The target is ribosomal RNA small subunit methyltransferase E from Mycoplasmatota.

Target sequence: MFRFFVEQKEDNYFILTNEILNHIKVARVQNKNFICIYEQVFYLCKLEGKKALIIEKIDANHEFKNQVILAMSVINTKRFELTIQKAAELGVSLFIPMLSQNVEQKLGNDIDKKLQRWKTIALNACEQSFRNKVMEITYPKSFNEVIEMEVKNKYIAHEKAKDFLTKSSFETNSLFLIGPEGGFSQKEIDLAQEKSFELIWLGKRILRAETAAFFVLSRINED

Starting minibinder sequence: MIKLKIEEGYLLIKPNEDLKSFDFYFEDKNGEEYLLDLFPMDYEGLTEEVLKEFAENLYEIKFS

Predicted structure:
Amino acid sequence: MFRFFVEQKEDNYFILTNEILNHIKVARVQNKNFICIYEQVFYLCKLEGKKALIIEKIDANHEFKNQVILAMSVINTKRFELTIQKAAELGVSLFIPMLSQNVEQKLGNDIDKKLQRWKTIALNACEQSFRNKVMEITYPKSFNEVIEMEVKNKYIAHEKAKDFLTKSSFETNSLFLIGPEGGFSQKEIDLAQEKSFELIWLGKRILRAETAAFFVLSRINED
Amino acid sequence: MIKLKIEEGYLLIKPNEDLKSFDFYFEDKNGEEYLLDLFPMDYEGLTEEVLKEFAENLYEIKFS
């Protein structure tokens, strides 16, 4: 069943943008029910003209109780986009593109176009995965900006963290830092530890950056 | 990739196997690309004709 985030409600209807109407046409759901998501609430709807008639409210919450923040160092473009898609699928509330010391991928001069594409990927992933809200994506932040954030549970993935056995699971209200292909520098690890970040060991094998993100996100307790 | 000539430039339909989507762009006469939309691959009847119609509608929505 298709799901669309909508912004405008009038009486028993949601107002559909031309973009959503075009999706409905291509998806061939003009004569089928679909879900509209309005102010984090799911509604079963059907198309009437250019509006979505509300059939019933669906009482479901698919969000974590508290924020989950992923600060992902910029990596190869295709893998970065995959990370955004899967972070949305895995329940991340805030995605921060991070500029850490060993980042090799250049973002170039058109960050607004990249951000628009990233937000479109996140929107589609949140619709597909049946989320109540869209994952937010910020403008890129430096590593030093990210480690100053005030979050209850702060973690940084590090390949040399063997002596800090990774918990089998993580609680929400959390911030996870994932490094680029080259990892974090020792200076970055030291700075994060000074800011009370707990090191996460990712096991015996070397994980690609996007795999490291999926590894930690998959271990967040549903609450 | 499908590249569709229009008066204002080109419509580009790029399969993205990593995201399992079709990525839709408008390319202007200077070669600058503007994202129109993404659409999932996992549907029956996503023929070249359907994808071209979707792209043309997206262009009209965003640039008319």

All structures and effects on binding described here are computational predictions, not measurements.

The first mutant of the starting design is F39Y+E44K+E53L. Binder F39, on strand 4, rests against target H23, V26 and A27; loop residue E44 grazes target R28; and helix residue E53 forms a salt bridge with target K25. The predicted effect is strongly negative, and the mutant cannot be placed reliably on the target. Losing the salt bridge, bringing a lysine near an arginine and adding a hydroxyl to a largely nonpolar contact could each contribute, but their effects cannot be separated.

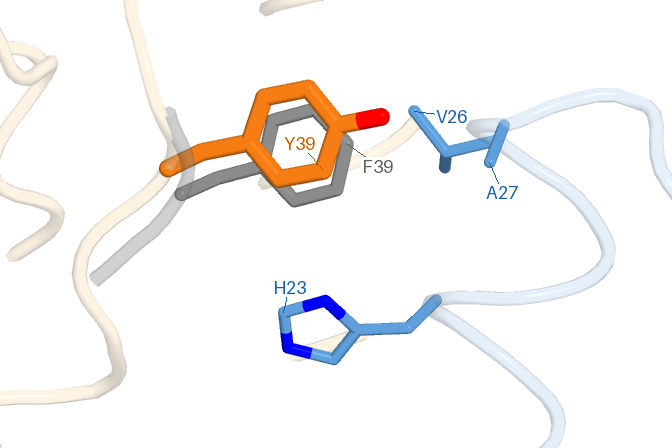
F39Y beside target H23, V26 and A27, with the old side chain in gray, the new one in orange and target residues in blue. In every panel, a dashed line is a polar contact in that particular model; the text goes by what most predictions agree on, which may be fewer bonds.

L19H alters a binder loop leucine that nestles against target E81, Q85 and I121 and makes a backbone hydrogen bond to Q85. This mutant is predicted to bind far more weakly, with no dependable binding arrangement. A flat, polar imidazole is probably a poor substitute for leucine against I121 and the aliphatic stems of E81 and Q85.

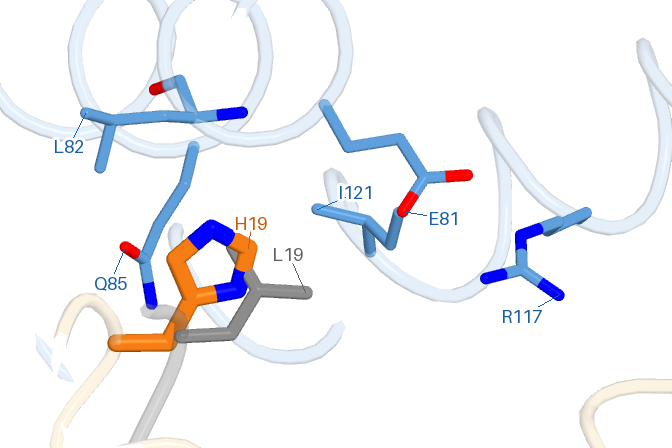
L19H with target E81, L82, Q85, R117 and I121.

In N16S, the binder residue replaced lies on strand 2 and only brushes target E81 and R117. The predicted effect is large and negative, and the position of the binder becomes uncertain. Such faint contacts do not explain the loss, although the asparagine may help shape the loop that carries binder L19.

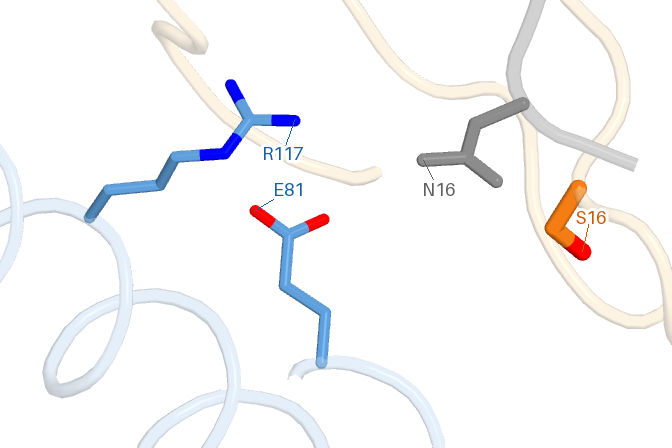
N16S with target E81 and R117.

L58F changes a leucine of the binder helix that has marginal contact with target N22. Binding is predicted to be weaker. The phenylalanine makes no closer contact, and neighboring binder N57 stops resting against N22, while binder D18 gains a salt bridge with target K78. The larger ring may disturb the seating of the helix by more than the new ion pair repays.

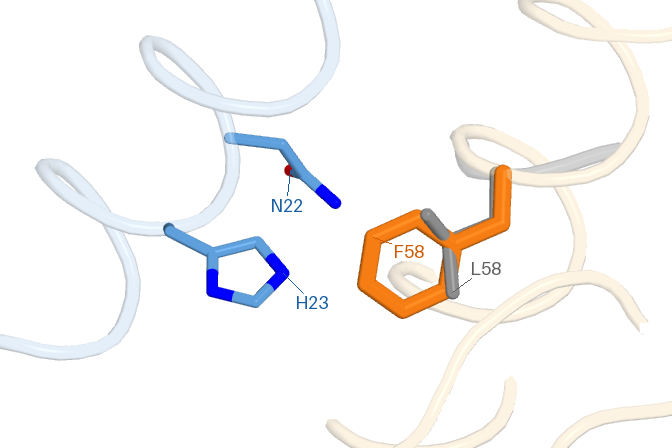
L58F with target N22 and H23.

E32W replaces a strand 4 glutamate that pairs with target K113 but also lies near the like charge of target D110. The predicted effect is negative. Tryptophan finds no lasting contact with the target, which suggests that the salt bridge is worth more than any relief from repulsion by D110.

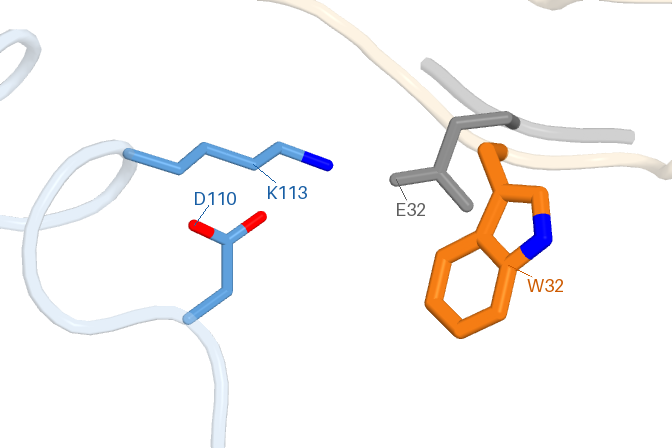
E32W with target D110 and K113.

The next mutant is L19I+L38W+E53L. In the incumbent, still the starting design, L19 contacts target E81, Q85 and I121, L38 on strand 4 lies against target T120 and I121, and E53 pairs with target K25. Much weaker binding is predicted, and no trustworthy placement emerges. Altered branching at position 19, crowding by a bulky indole at 38 and the missing charge at 53 are all plausible causes, none isolated here.

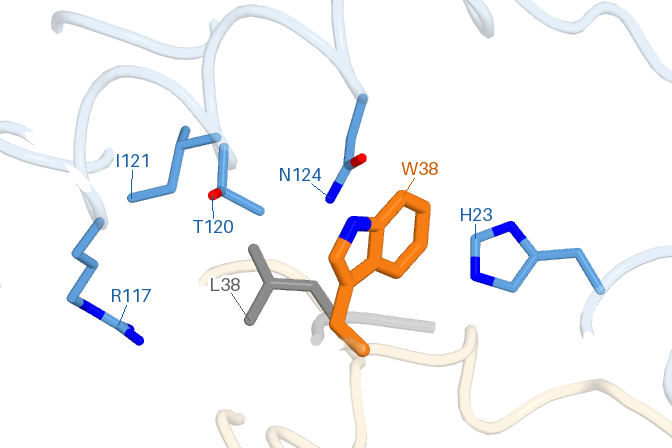
L38W with target H23, R117, T120, I121 and N124.

Y43I exchanges a binder loop tyrosine that leans on target F2. This mutant is predicted to bind more tightly and becomes the incumbent. Isoleucine keeps the F2 contact, and binder L38 gains a backbone hydrogen bond to target N124. A compact aliphatic side chain appears sufficient for F2, and may let nearby strand 4 settle closer to the target.

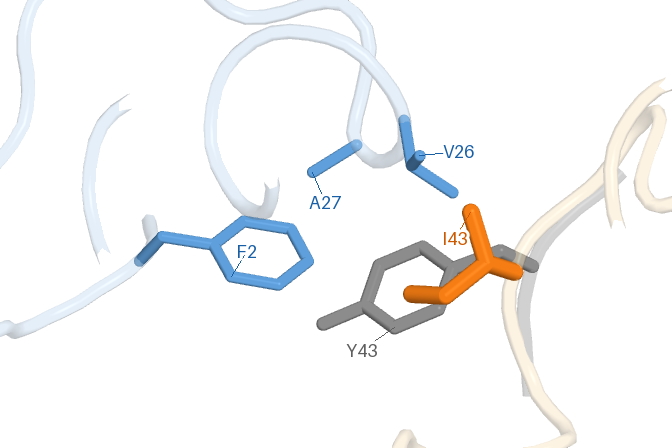
Y43I with target F2, V26 and A27.

On the Y43I background, N16L replaces the strand 2 asparagine that lies just within reach of target E81 and R117. The predicted effect is strongly negative. Leucine touches both residues just as lightly, and binder L19 even adds a contact with target L82, so the contacts offer no explanation. Since both a smaller polar residue and a hydrophobic one fare badly, the asparagine amide itself may matter, perhaps for the local conformation of the binder.

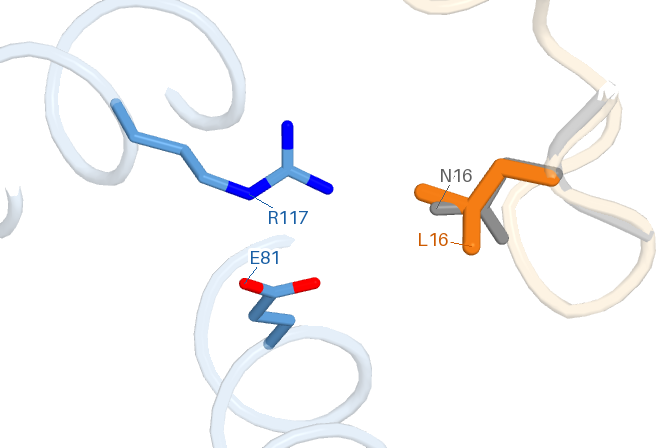
N16L with target E81 and R117.

L35F changes a strand 4 leucine that, in the incumbent, sits against target R117. The predicted effect is positive, and the change is carried forward with Y43I. The phenyl ring contacts both R117 and T120 of the target. Binder L38 trades its backbone hydrogen bond to target N124 for a packing contact, binder V50 meets target V26, and binder E33 gives up a backbone hydrogen bond to target K113. A broad aromatic face probably covers the long arginine side chain and adjacent threonine better than leucine does.

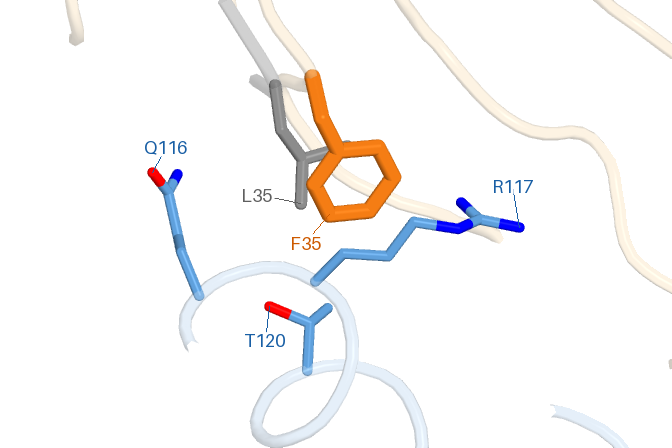
L35F with target Q116, R117 and T120.

L38V shortens the binder leucine that now spans target T120, I121 and N124. The mutant is predicted to bind more weakly. Valine retains T120 and makes a backbone hydrogen bond to N124, but no longer reaches I121. Binder L19 and F35 pick up target L82 and Q116, respectively, while binder Y34 loses target K113. With these neighbors, including binder F39, the shorter side chain seems to leave the helical surface of the target less well covered.

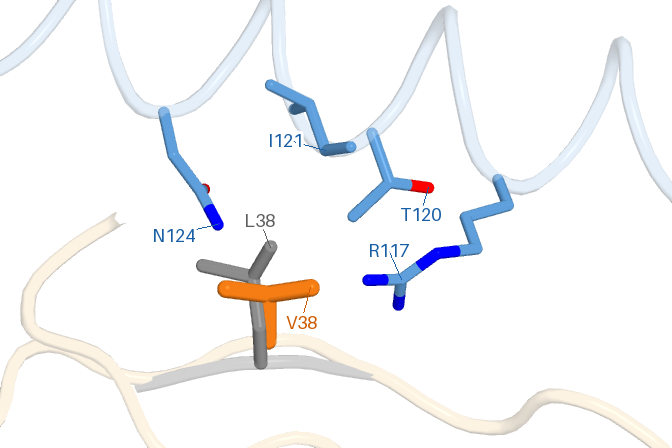
L38V with target R117, T120, I121 and N124.

D37E lengthens a strand 4 aspartate that is hydrogen bonded to target H23. Here the predicted effect is negative. Glutamate preserves the bond and also lies against the histidine, but binder L38 loses its contact with target N124. The extra methylene may nudge the strand out of position, so keeping the same charge is not enough.

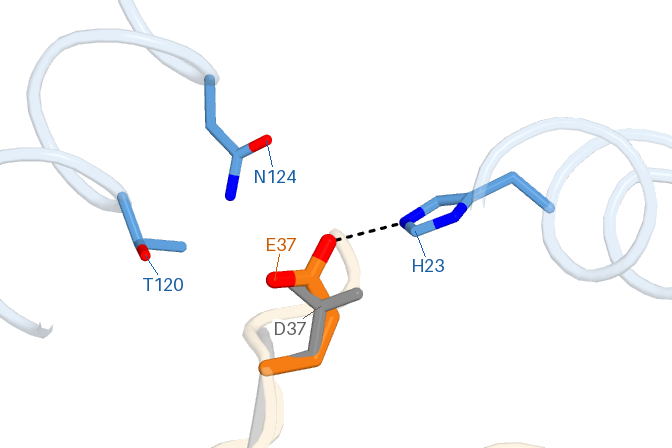
D37E with target H23, T120 and N124.

L4V concerns a residue on binder strand 1 that has no persistent contact with the target. The predicted effect is neutral, and the incumbent keeps its leucine. Valine likewise stays clear of the target, as expected for a conservative change outside the interface.

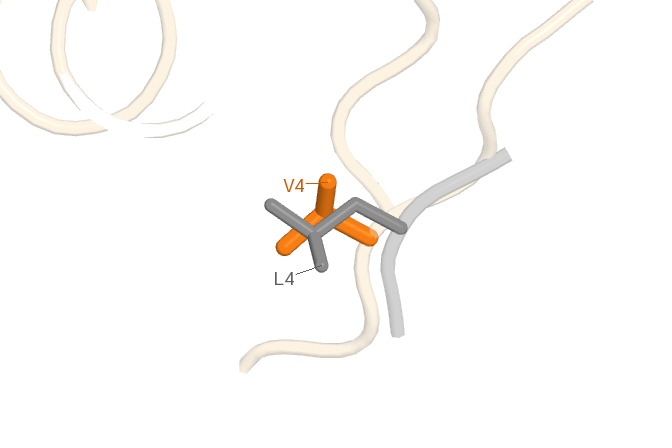
L4V, with no target residue near enough to be drawn.

E32W+F39K+E53T replaces the binder glutamates paired with target K113 and K25, together with the phenylalanine that covers target H23, V26 and A27. The mutant is predicted to bind much more weakly and has no well-defined position on the target. It removes both ion pairs and puts a charge against a largely nonpolar patch. E32W is unfavorable alone on the starting design, but the share of each change here is unknown.

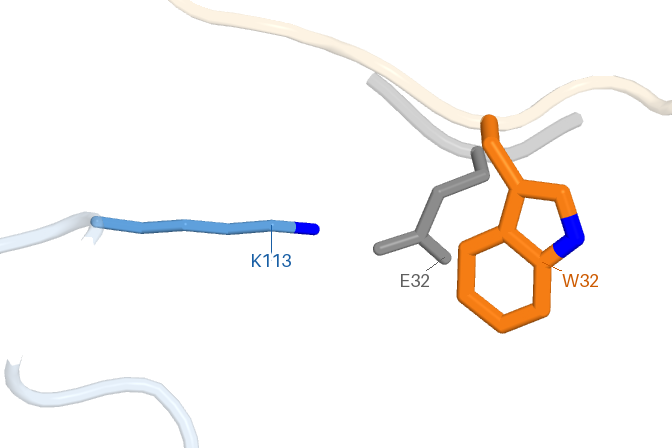
E32W beside target K113, with the mutant superimposed on the pose of the earlier design.

V50F enlarges a valine of the binder helix that touches target V26. Predicted binding is essentially unchanged, and the change is not kept. The ring lies against target R28 instead of V26, and binder E53 adds a packing contact with target K25. The contacts gained and lost appear to balance.

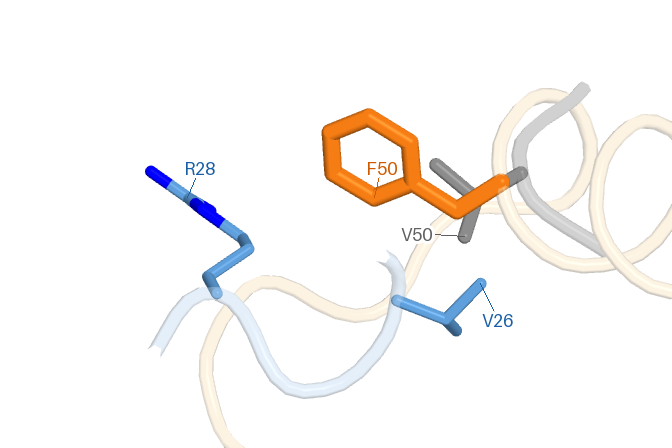
V50F with target V26 and R28.

D18S+L38V+F39L combines a loop change with two on strand 4. In the incumbent, D18 skims target K78, L82 and Q85, L38 contacts target T120, I121 and N124, and F39 contacts target H23, V26 and A27. The predicted effect is positive, and all three changes enter the incumbent. S18 remains peripheral, V38 rests on N124 and L39 on V26. Binder L19 gains target L82, and binder I43 gains target V26 as binder V50 loses it. Because L38V is unfavorable alone, its partners must offset or alter its effect. Smaller side chains may together allow a better fit, but no single change can be credited.

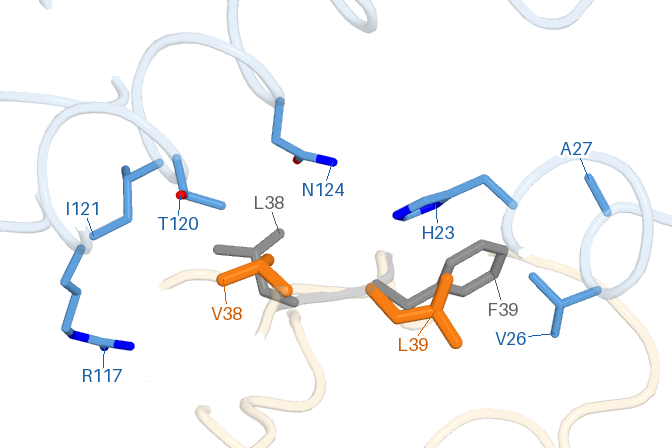
L38V and F39L with target H23, V26, A27, R117, T120, I121 and N124.

G45A adds a methyl group to a binder loop glycine that makes only glancing contact with target R28. The predicted effect is neutral, so the incumbent stands. Alanine forms a backbone hydrogen bond to R28, while binder P40 loses its contact with target Q128, and the two effects may cancel.

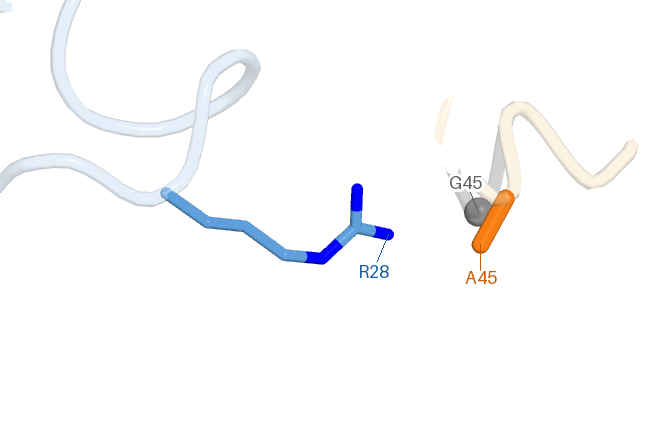
G45A with target R28.

The best design is D18S+L35F+L38V+F39L+Y43I. It is predicted to bind far more tightly than the starting design, and its interface is modelled with confidence.

Final sequence: MIKLKIEEGYLLIKPNESLKSFDFYFEDKNGEEYFLDVLPMDIEGLTEEVLKEFAENLYEIKFS

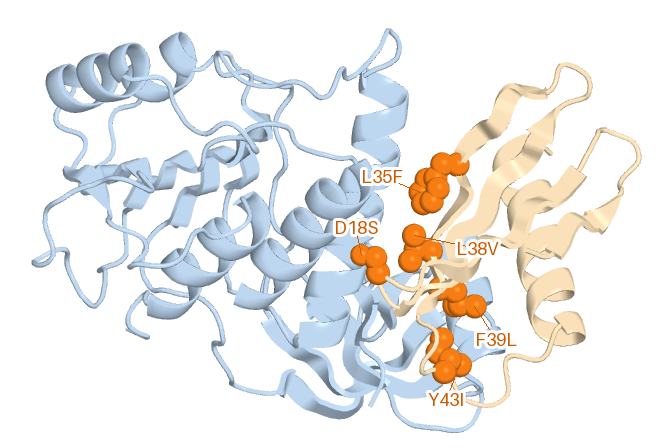
The final complex, with the target in pale blue, the binder in pale orange and side chains that differ from the start as orange spheres.

The predictions favor a binder that fits hydrophobic side chains against the target helices and surrounds them with matched polar groups. Binder position 19 favors leucine against target E81, L82, Q85 and I121, and position 35 favors phenylalanine over leucine against target R117 and T120. At position 43, isoleucine is preferred to tyrosine and ultimately touches target F2 and V26. Valine at 38 and leucine at 39 suit target N124 and V26 in combination with S18, although leucine is preferred at 38 when the other two are unchanged. On the binder helix, F54, N57 and I61 converge on target N22, with F54 also covering H23 and V26; these positions are not varied, so their preferences are untested.

Among polar contacts, the predictions favor an acid at binder position 32 for target K113 and the short aspartate at 37 for target H23. The best design also keeps binder D23 and Y25 on target R117, and binder E53 on target K25. Binder N16 is best retained despite its faint contacts, whereas the changes tried at 4, 45 and 50 make little predicted difference. The predictions argue against histidine at 19, tryptophan at 32, glutamate at 37 and phenylalanine at 58. Isoleucine at 19, tryptophan at 38, tyrosine or lysine at 39, lysine at 44 and loss of the acid at 53 also warrant caution, though each is seen only alongside other changes.